# Changing a minibinder against a bacterial pyrophosphokinase

The target is 2-amino-4-hydroxy-6-hydroxymethyldihydropteridine pyrophosphokinase, a folate-pathway enzyme from Pseudomonadota.

Target sequence: MSTRSSESSANRAFSRVWIGLGGNIGDVRGSMRQAVADITALPDTRFEAASSLYRTKPWGDADQDDFLNACIRIATRLEPLQLLAELKRIEDHLKRRKTRRWGPRTIDLDIVVFEGVEGEWEGLTLPHPRAAERIFVIMPLCDLDPQLEIGGKPVSVQLQALIEKGGESEIELEEAGATWAGQDTSV

Starting binder, 66 residues: MKKYEEILKEFEKKIKTMTYEESSKILNDFFEMADEVPDEEWDEYEEVADKLEELHLKVLKRKLEQ

Modelled complex:
């Protein structure tokens, strides 16, 4: 009760957050671009950076569509559960809202790291509990912040471990740079 | 009056006292309807959805200012 309660709530500073984006159905690039726009439009939220865009092949026993994956970094005053709820709403908007001719869009939005926050809530564990196992998360994070820590280890170290297990054969650069994100300053 | 506009009007009546959690639930419930919206109602549904989203972000902004 005493430490951070009322003061922190009243004047919460911006926190950096790393969000993973991924999809494999429909207009994935359009959905990812729209997701970034919708995230950036949240109150007290700023876009900071986007990774390159990556393509991955499914590992399983089925021929599935390739995935596109990327990460962005934002700054926000939203609390972790507020941000989670808004990301789920954005996913639902993009997946469930009917368009007249195109059907629902499919995109996944994950909070991977929330600066200064570790913990487990209903429906949310931070850092994301499986991030270090996923080259399609770790490689984009390395674009943004190679010294970012997950589980006490920099993502650059996590990436090397995934490469040693052969993960590099399952991911390839789809588009270098952040242009896919649609965040330009020319407005 | 169409049922989607009724939902919007009720939201507008209560927005001044609505909590973020209440606003979120209303939006989630509204979006769950999408798969069942007939084509002839889609324009109204989508227009109301856009307005509810705008109002919801105002509720969120108010919560952040507290």
């Amino acid at each position: 009760m005493s430490t951070r309660s009322s003061e922190s709530s009243a004047n919460r500073a911006f926190s950096r957050v790393w969000i993973g984006l991924g999809g494999n159905i429909g207009d994935v690039r359009g959905s990812m671009r729209q997701a970034v726009a919708d995230i950036t439009a949240l109150p007290d939220t700023r876009f900071e950076a986007a990774s390159s865009l990556y393509r991955t092949k499914p590992w399983g026993d089925a021929d599935q569509d390739d995935f596109l994956n990327a990460c962005i970094r934002i700054a926000t005053r939203l609390e972790p559960l507020q941000l989670l709820a808004e990301l789920k709403r954005i996913e639902d908007h993009l997946k469930r809202r009917k368009t007249r001719r195109w059907g629902p869009r499919t995109i996944d939005l994950d909070i991977v790291v929330f600066e200064g926050v570790e913990g487990e809530w209903e429906g949310l564990t931070l850092p994301h509990p499986r991030a270090a196992e996923r080259i399609f998360v770790i490689m984009p994070l390395c674009d943004l912040d190679p010294q970012l820590e997950i589980g006490g280890k920099p993502v650059s170290v996590q990436l090397q471990a995934l490469i040693e297990k052969g993960g590099e054969s399952e991911i390839e650069l789809e588009e270098a740079g952040a242009t896919w994100a649609g965040q330009d300053t020319s407005v | 009056m169409k049922k989607y506009e009724e939902i919007l009007k009720e939201f507008e009546k209560k927005i001044k006292t609505m909590t973020y959690e209440e606003s979120s639930k209303i939006l989630n419930d509204f979006f769950e309807m999408a798969d069942e919206v007939p084509d002839e109602e889609w324009d109204e549904y989508e227009e109301v959805a856009d307005k509810l989203e705008e109002l919801h972000l105002k509720v969120l902004k108010r919560k952040l200012e507290q």

The site follows a target helix bearing Gln82, Glu86, Arg89, His93 and Arg96. Loops supply Pro43, Asp44, Arg77 and Leu78 at one end, and Arg97, Lys98 and Arg100 at the other. The binder meets it with its second and third helices.

Nothing here has been made or tested: all structures and binding effects are predictions. Each mutant is compared with the template, the best design so far.

## 1. Asp39Glu, Leu64His, Gln66Val

The Asp39Glu, Leu64His, Gln66Val mutant is predicted to bind far less tightly than the template. Leu64 rests against target Pro43, Asp44 and Leu78, whereas the other two positions make little contact. The mutant has no reliable pose; polar histidine may suit that partly hydrophobic patch poorly.

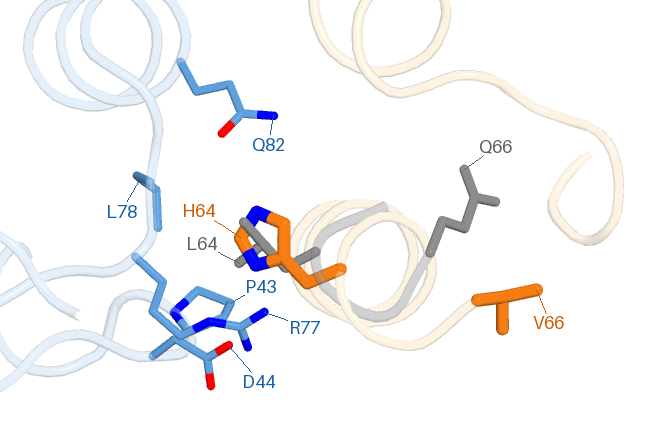
Leu64His and Gln66Val on the starting pose near target Pro43 and Leu78, with old side chains gray, new ones orange and target residues blue. Throughout, dashed lines are the polar contacts of just the one model drawn; the text counts only contacts that most of the models share.

## 2. Asp39Val, Glu53Asp

Predicted affinity with Asp39Val and Glu53Asp is severely compromised. Asp39 only grazes target Lys98 and Arg100, and Glu53 grazes target His93. Such light contacts do not explain why the mutant cannot be placed with confidence.

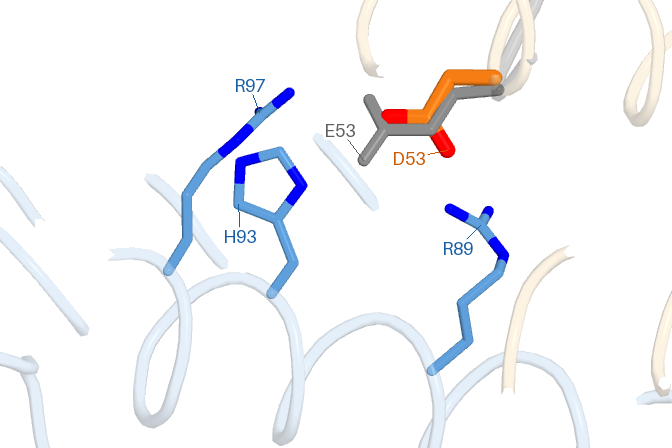
Glu53Asp with target Arg89, His93 and Arg97.

## 3. Phe31Glu, Ala49Trp, Glu53Asp

The Phe31Glu, Ala49Trp, Glu53Asp mutant is predicted to be a weaker binder than the template, with an uncertain pose. Phe31 lies against target Arg89. Glutamate complements arginine's charge but offers less nonpolar surface to pack against it. The bulk added at position 49, which has no steady target contact, could also contribute.

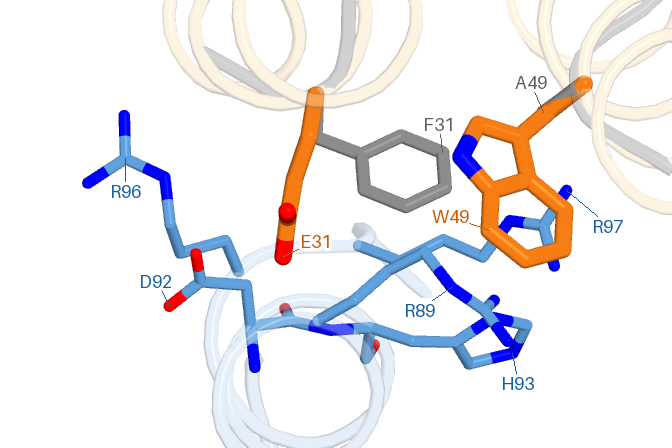
Phe31Glu and Ala49Trp with target Arg89, His93 and Arg96.

## 4. Phe31Gln, Leu60Gln

After Phe31Gln and Leu60Gln, the binder is expected to bind much more loosely. Two hydrophobic contacts are at stake: Phe31 on target Arg89, and Leu60 among target Pro43, Leu78 and Glu86. Burying an amide without hydrogen-bond partners is costly, which may be why no clear pose emerges.

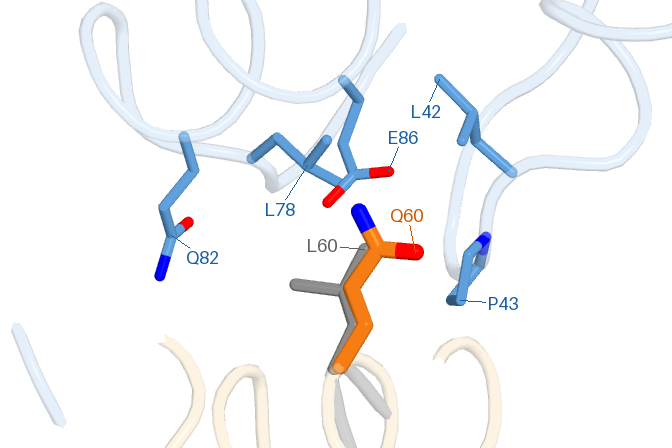
Leu60Gln with target Pro43, Leu78 and Glu86.

## 5. Ala34Ile, Ala49Gln

With Ala34Ile and Ala49Gln, the binder is predicted to hold the target less tightly than the template does. Ala34 sits against target Arg96, where branched isoleucine might not fit. The pose is doubtful, however, and Ala49Gln cannot be ruled out.

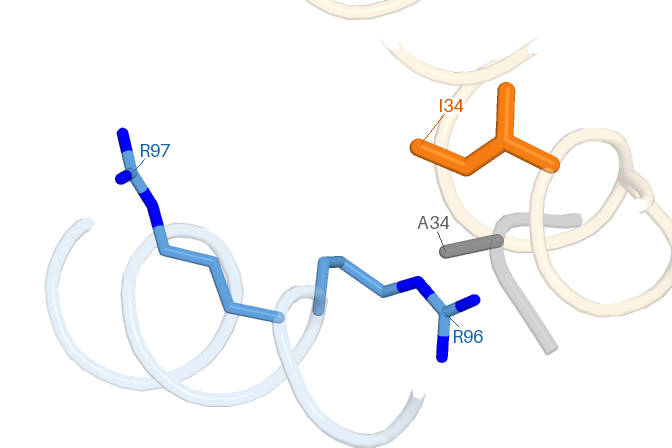
Ala34Ile with target Arg96 and Arg97.

## 6. Glu32Gln, Lys61Tyr

Computed affinity with Glu32Gln and Lys61Tyr drops sharply, and no dependable pose remains. Glu32 has no steady target contact, but Lys61 lies along target Pro43, near acidic Asp44. A rigid, neutral ring may fit there less well than a flexible, positive chain.

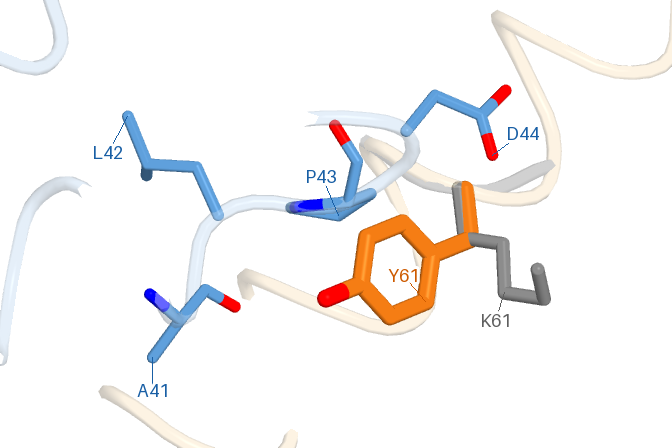
Lys61Tyr with target Pro43 and Asp44.

## 7. Leu27Phe, Glu53Ala

The Leu27Phe, Glu53Ala mutant is modelled as a weaker binder than the template. Leu27 presses on target Arg89, and a larger ring may crowd it; alanine also gives up the reach toward target His93. Without a trustworthy pose, both explanations are tentative.

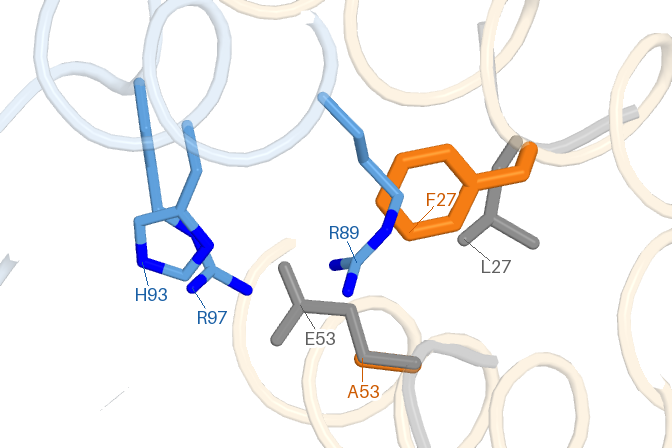
Leu27Phe and Glu53Ala with target Arg89 and His93.

## 8. Phe31Leu, Glu46Trp

After Phe31Leu and Glu46Trp, the binder is predicted to bind tighter. Leu31 keeps the packing on target Arg89 and adds a backbone hydrogen bond involving target Arg96. Where Glu46 only brushes target Arg97, Trp46 lies against target His93, Arg96 and Arg97. A broad, electron-rich indole suits such side chains, although either change could supply the gain. This mutant becomes the template.

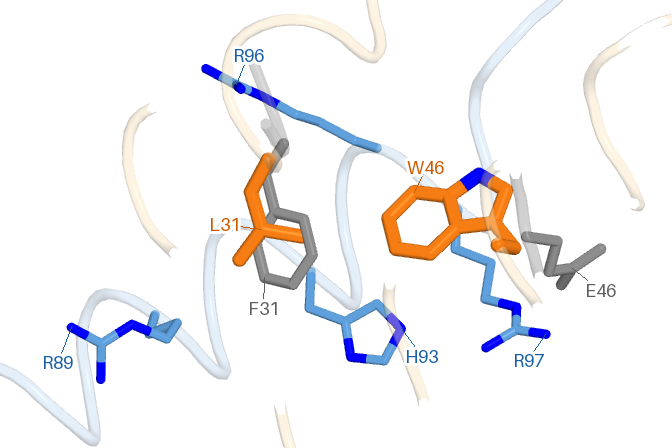
Glu46Trp and Phe31Leu with target Arg89, His93, Arg96 and Arg97.

## 9. Trp42Asn, Lys63Glu

The Trp42Asn, Lys63Glu mutant is predicted to bind more tightly than the template. Trp42 packs against target Arg96, Arg97 and Arg100; Asn42 instead hydrogen-bonds to the backbone of target Lys98. Position 63 skims target Gln82 either way, and binder Asp39 loses a salt bridge to target Arg100. Perhaps a small polar residue suffices with Trp46 nearby. Both changes are carried forward.

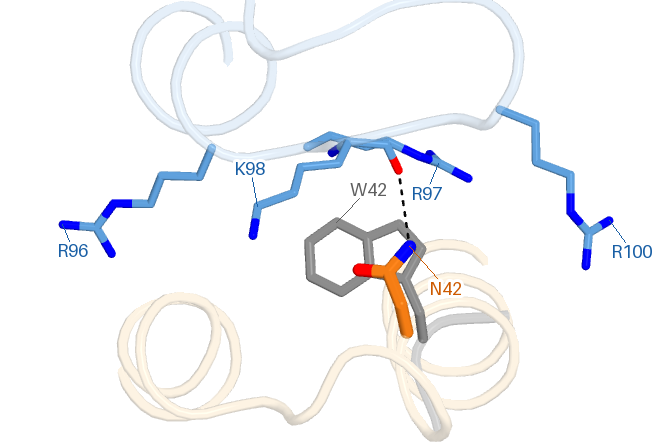
Trp42Asn with target Arg96, Arg97, Lys98 and Arg100.

## 10. Leu57Tyr, Glu63Lys

Predicted affinity with Leu57Tyr and Glu63Lys is badly compromised, and the pose is unresolved. Leu57 sits on target Pro43, where tyrosine may be too long. Glu63Lys merely restores the starting residue at a marginal contact, making it the less likely cause.

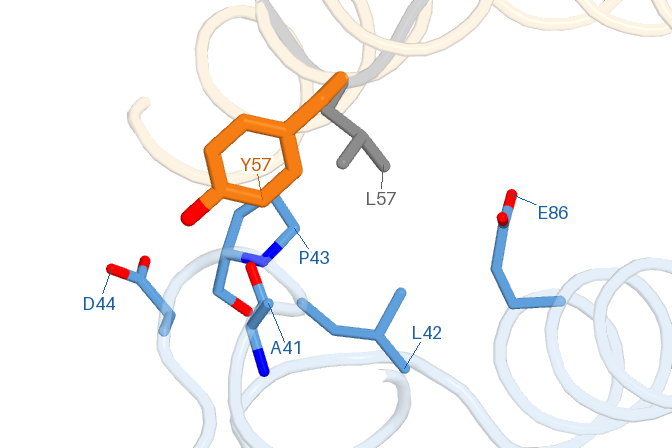
Leu57Tyr with target Pro43, Asp44 and Glu86.

## 11. Ala49Ser, Leu57Tyr, Glu63Lys

The Ala49Ser, Leu57Tyr, Glu63Lys mutant is computed to be a far weaker binder than the template, again without a convincing pose. Adding a hydroxyl at position 49, which makes no steady contact, does not rescue the previous pair.

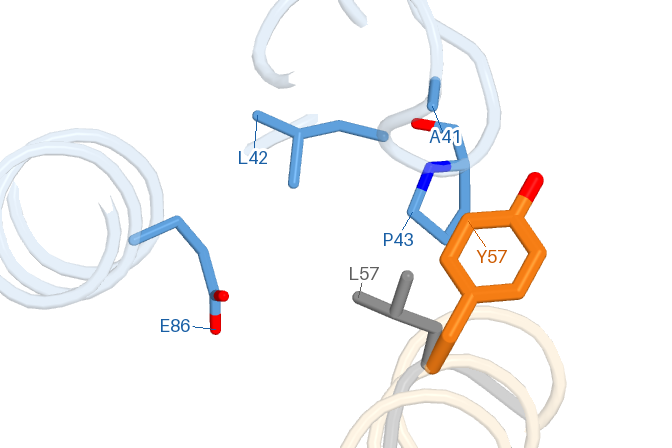
Leu57Tyr with target Ala41, Leu42 and Pro43.

## 12. Ser24Glu, Leu60Arg

After Ser24Glu and Leu60Arg, binding is expected to be much looser. Ser24 hydrogen-bonds to target Arg89, and glutamate may overshoot that spacing. Arginine at position 60 would push a charge between target Pro43 and Leu78, perhaps outweighing any attraction to target Glu86. No firm pose is available to check either idea.

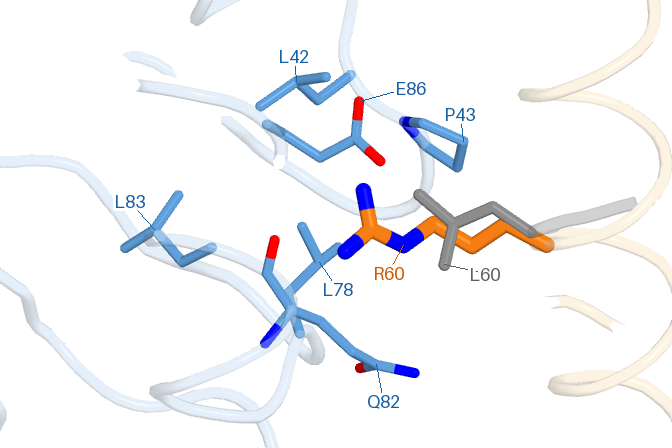
Leu60Arg with target Pro43, Leu78 and Glu86.

## 13. Ala49Ser, Leu57Tyr

With Ala49Ser and Leu57Tyr, the binder is computed to bind far less tightly than the template, and its placement is uncertain. Glu63 is retained here, so the predicted loss does not require Glu63Lys. Suspicion grows around the tyrosine facing target Pro43.

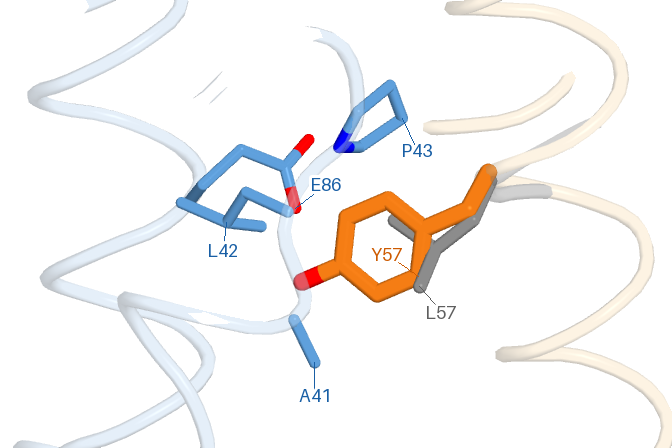
Leu57Tyr with target Pro43 and Glu86.

## 14. Ala49Ser, Glu53Gln, Leu57Tyr

Modelled affinity with Ala49Ser, Glu53Gln and Leu57Tyr falls steeply. In the template, Glu53 hydrogen-bonds to target His93; glutamine keeps its length but drops its charge. Like the other Tyr57 mutants, this one lacks a credible pose, so it says little about glutamine itself.

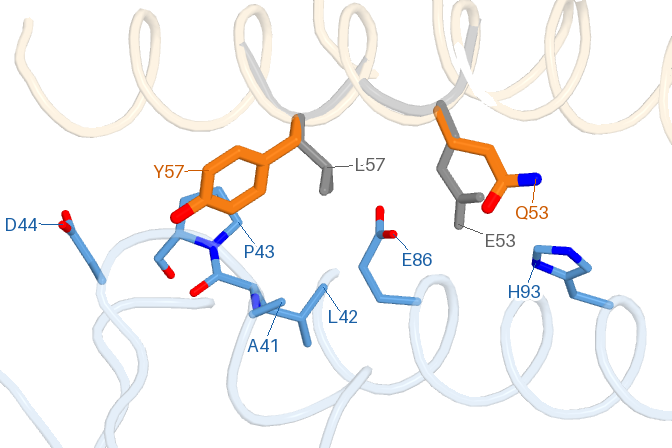
Leu57Tyr and Glu53Gln with target Pro43, Glu86 and His93.

## 15. Leu31Pro, Asp43Asn, Lys61His

The Leu31Pro, Asp43Asn, Lys61His mutant is predicted to be a much weaker binder than the template, with no settled pose. Proline probably distorts the second helix where Leu31 meets target Arg89 and Arg96. Histidine is a poor substitute in Lys61's salt bridge to target Asp44. Binder Asp43 has no steady target contact to lose.

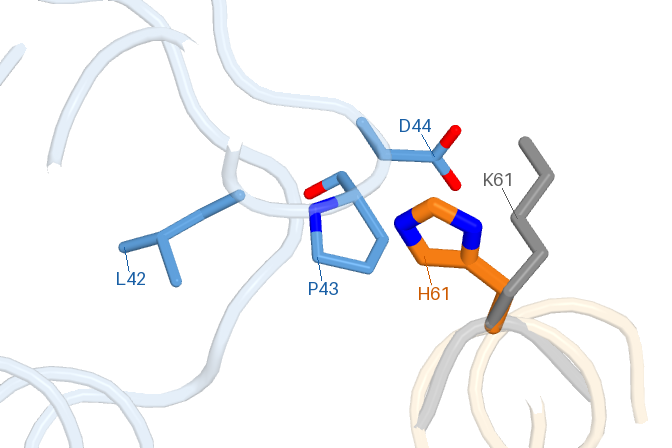
Lys61His with target Pro43 and Asp44.

## 16. Asn28Trp, Trp46Gln

After Asn28Trp and Trp46Gln, the binder is expected to bind far more loosely, and its pose is unclear. The changes remove both the asparagine that hydrogen-bonds to target Arg89 and the indole covering target His93, Arg96 and Arg97. Either loss could be responsible.

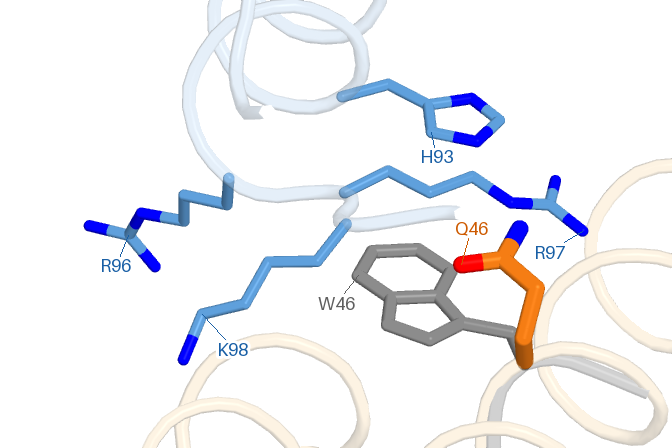
Trp46Gln with target His93, Arg96 and Arg97.

## 17. Ala49Ser, Glu53Gln, Glu63Lys

The Ala49Ser, Glu53Gln, Glu63Lys mutant is predicted to bind far more tightly than the template, and replaces it. Ser49 just reaches target His93. Gln53 gives up the hydrogen bond to that histidine and brushes target Glu86 and Arg89, while Lys63 grazes target Arg12 and Gln82. Binder Leu31 gains packing on target His93, and binder His56 stops packing on target Arg89.

These small shifts do not readily explain so large a gain, though less negative charge near target Glu86 might help. All three changes also appear in poorly faring Tyr57 mutants, which further implicates the tyrosine.

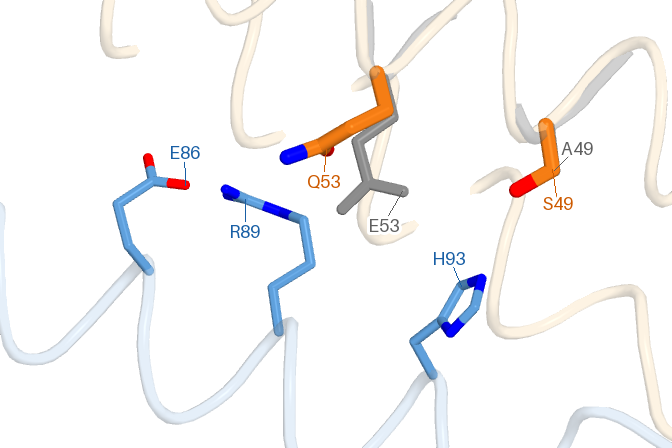
Glu53Gln and Ala49Ser with target Glu86, Arg89 and His93.

## The resulting design

Mutant 17 is the best overall, with a confidently modelled interface and far stronger predicted binding than the starting binder. It carries Phe31Leu, Trp42Asn, Glu46Trp, Ala49Ser and Glu53Gln, with position 63 back to lysine.

Final sequence: MKKYEEILKEFEKKIKTMTYEESSKILNDFLEMADEVPDEENDEYWEVSDKLQELHLKVLKRKLEQ

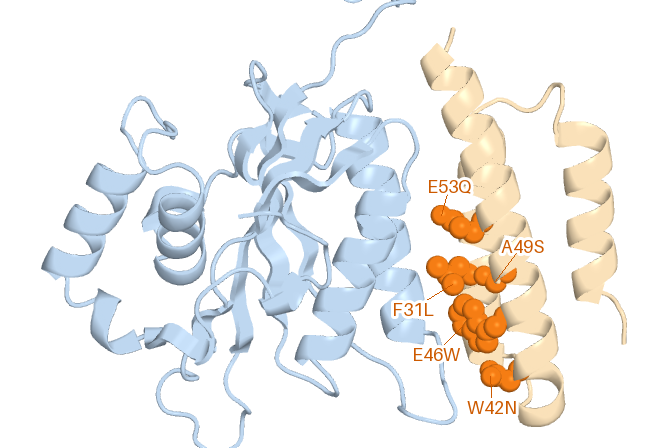
The final complex, with the target pale blue, the binder pale orange and side chains that differ from the start as orange spheres.

## What this target wants from a binder

At the target's Pro43 and Leu78 patch, the predictions favor leucines at binder positions 57, 60 and 64, with Lys61 pairing with target Asp44. Along the target helix, they favor Leu27 and Leu31 packed against Arg89, with binder Ser24 and Asn28 hydrogen-bonding to it. Binder Tyr20 and His56, never varied, hydrogen-bond to target Glu86.

At the basic end, the favored design lays Trp46 across target His93, Arg96 and Arg97 and keeps Ala34 small. Its Asp35 and Asp50 form salt bridges with target Arg96 and Arg97, respectively. Neutral polar residues suit binder positions 42, 49 and 53.

The predictions argue most consistently against tyrosine at binder position 57. They also disfavor polar or charged replacements at 31, 60 and 64, proline at 31, extra bulk at 24, 27, 28 and 34, and rings at 61. Because every mutant combines changes, these preferences remain inferences.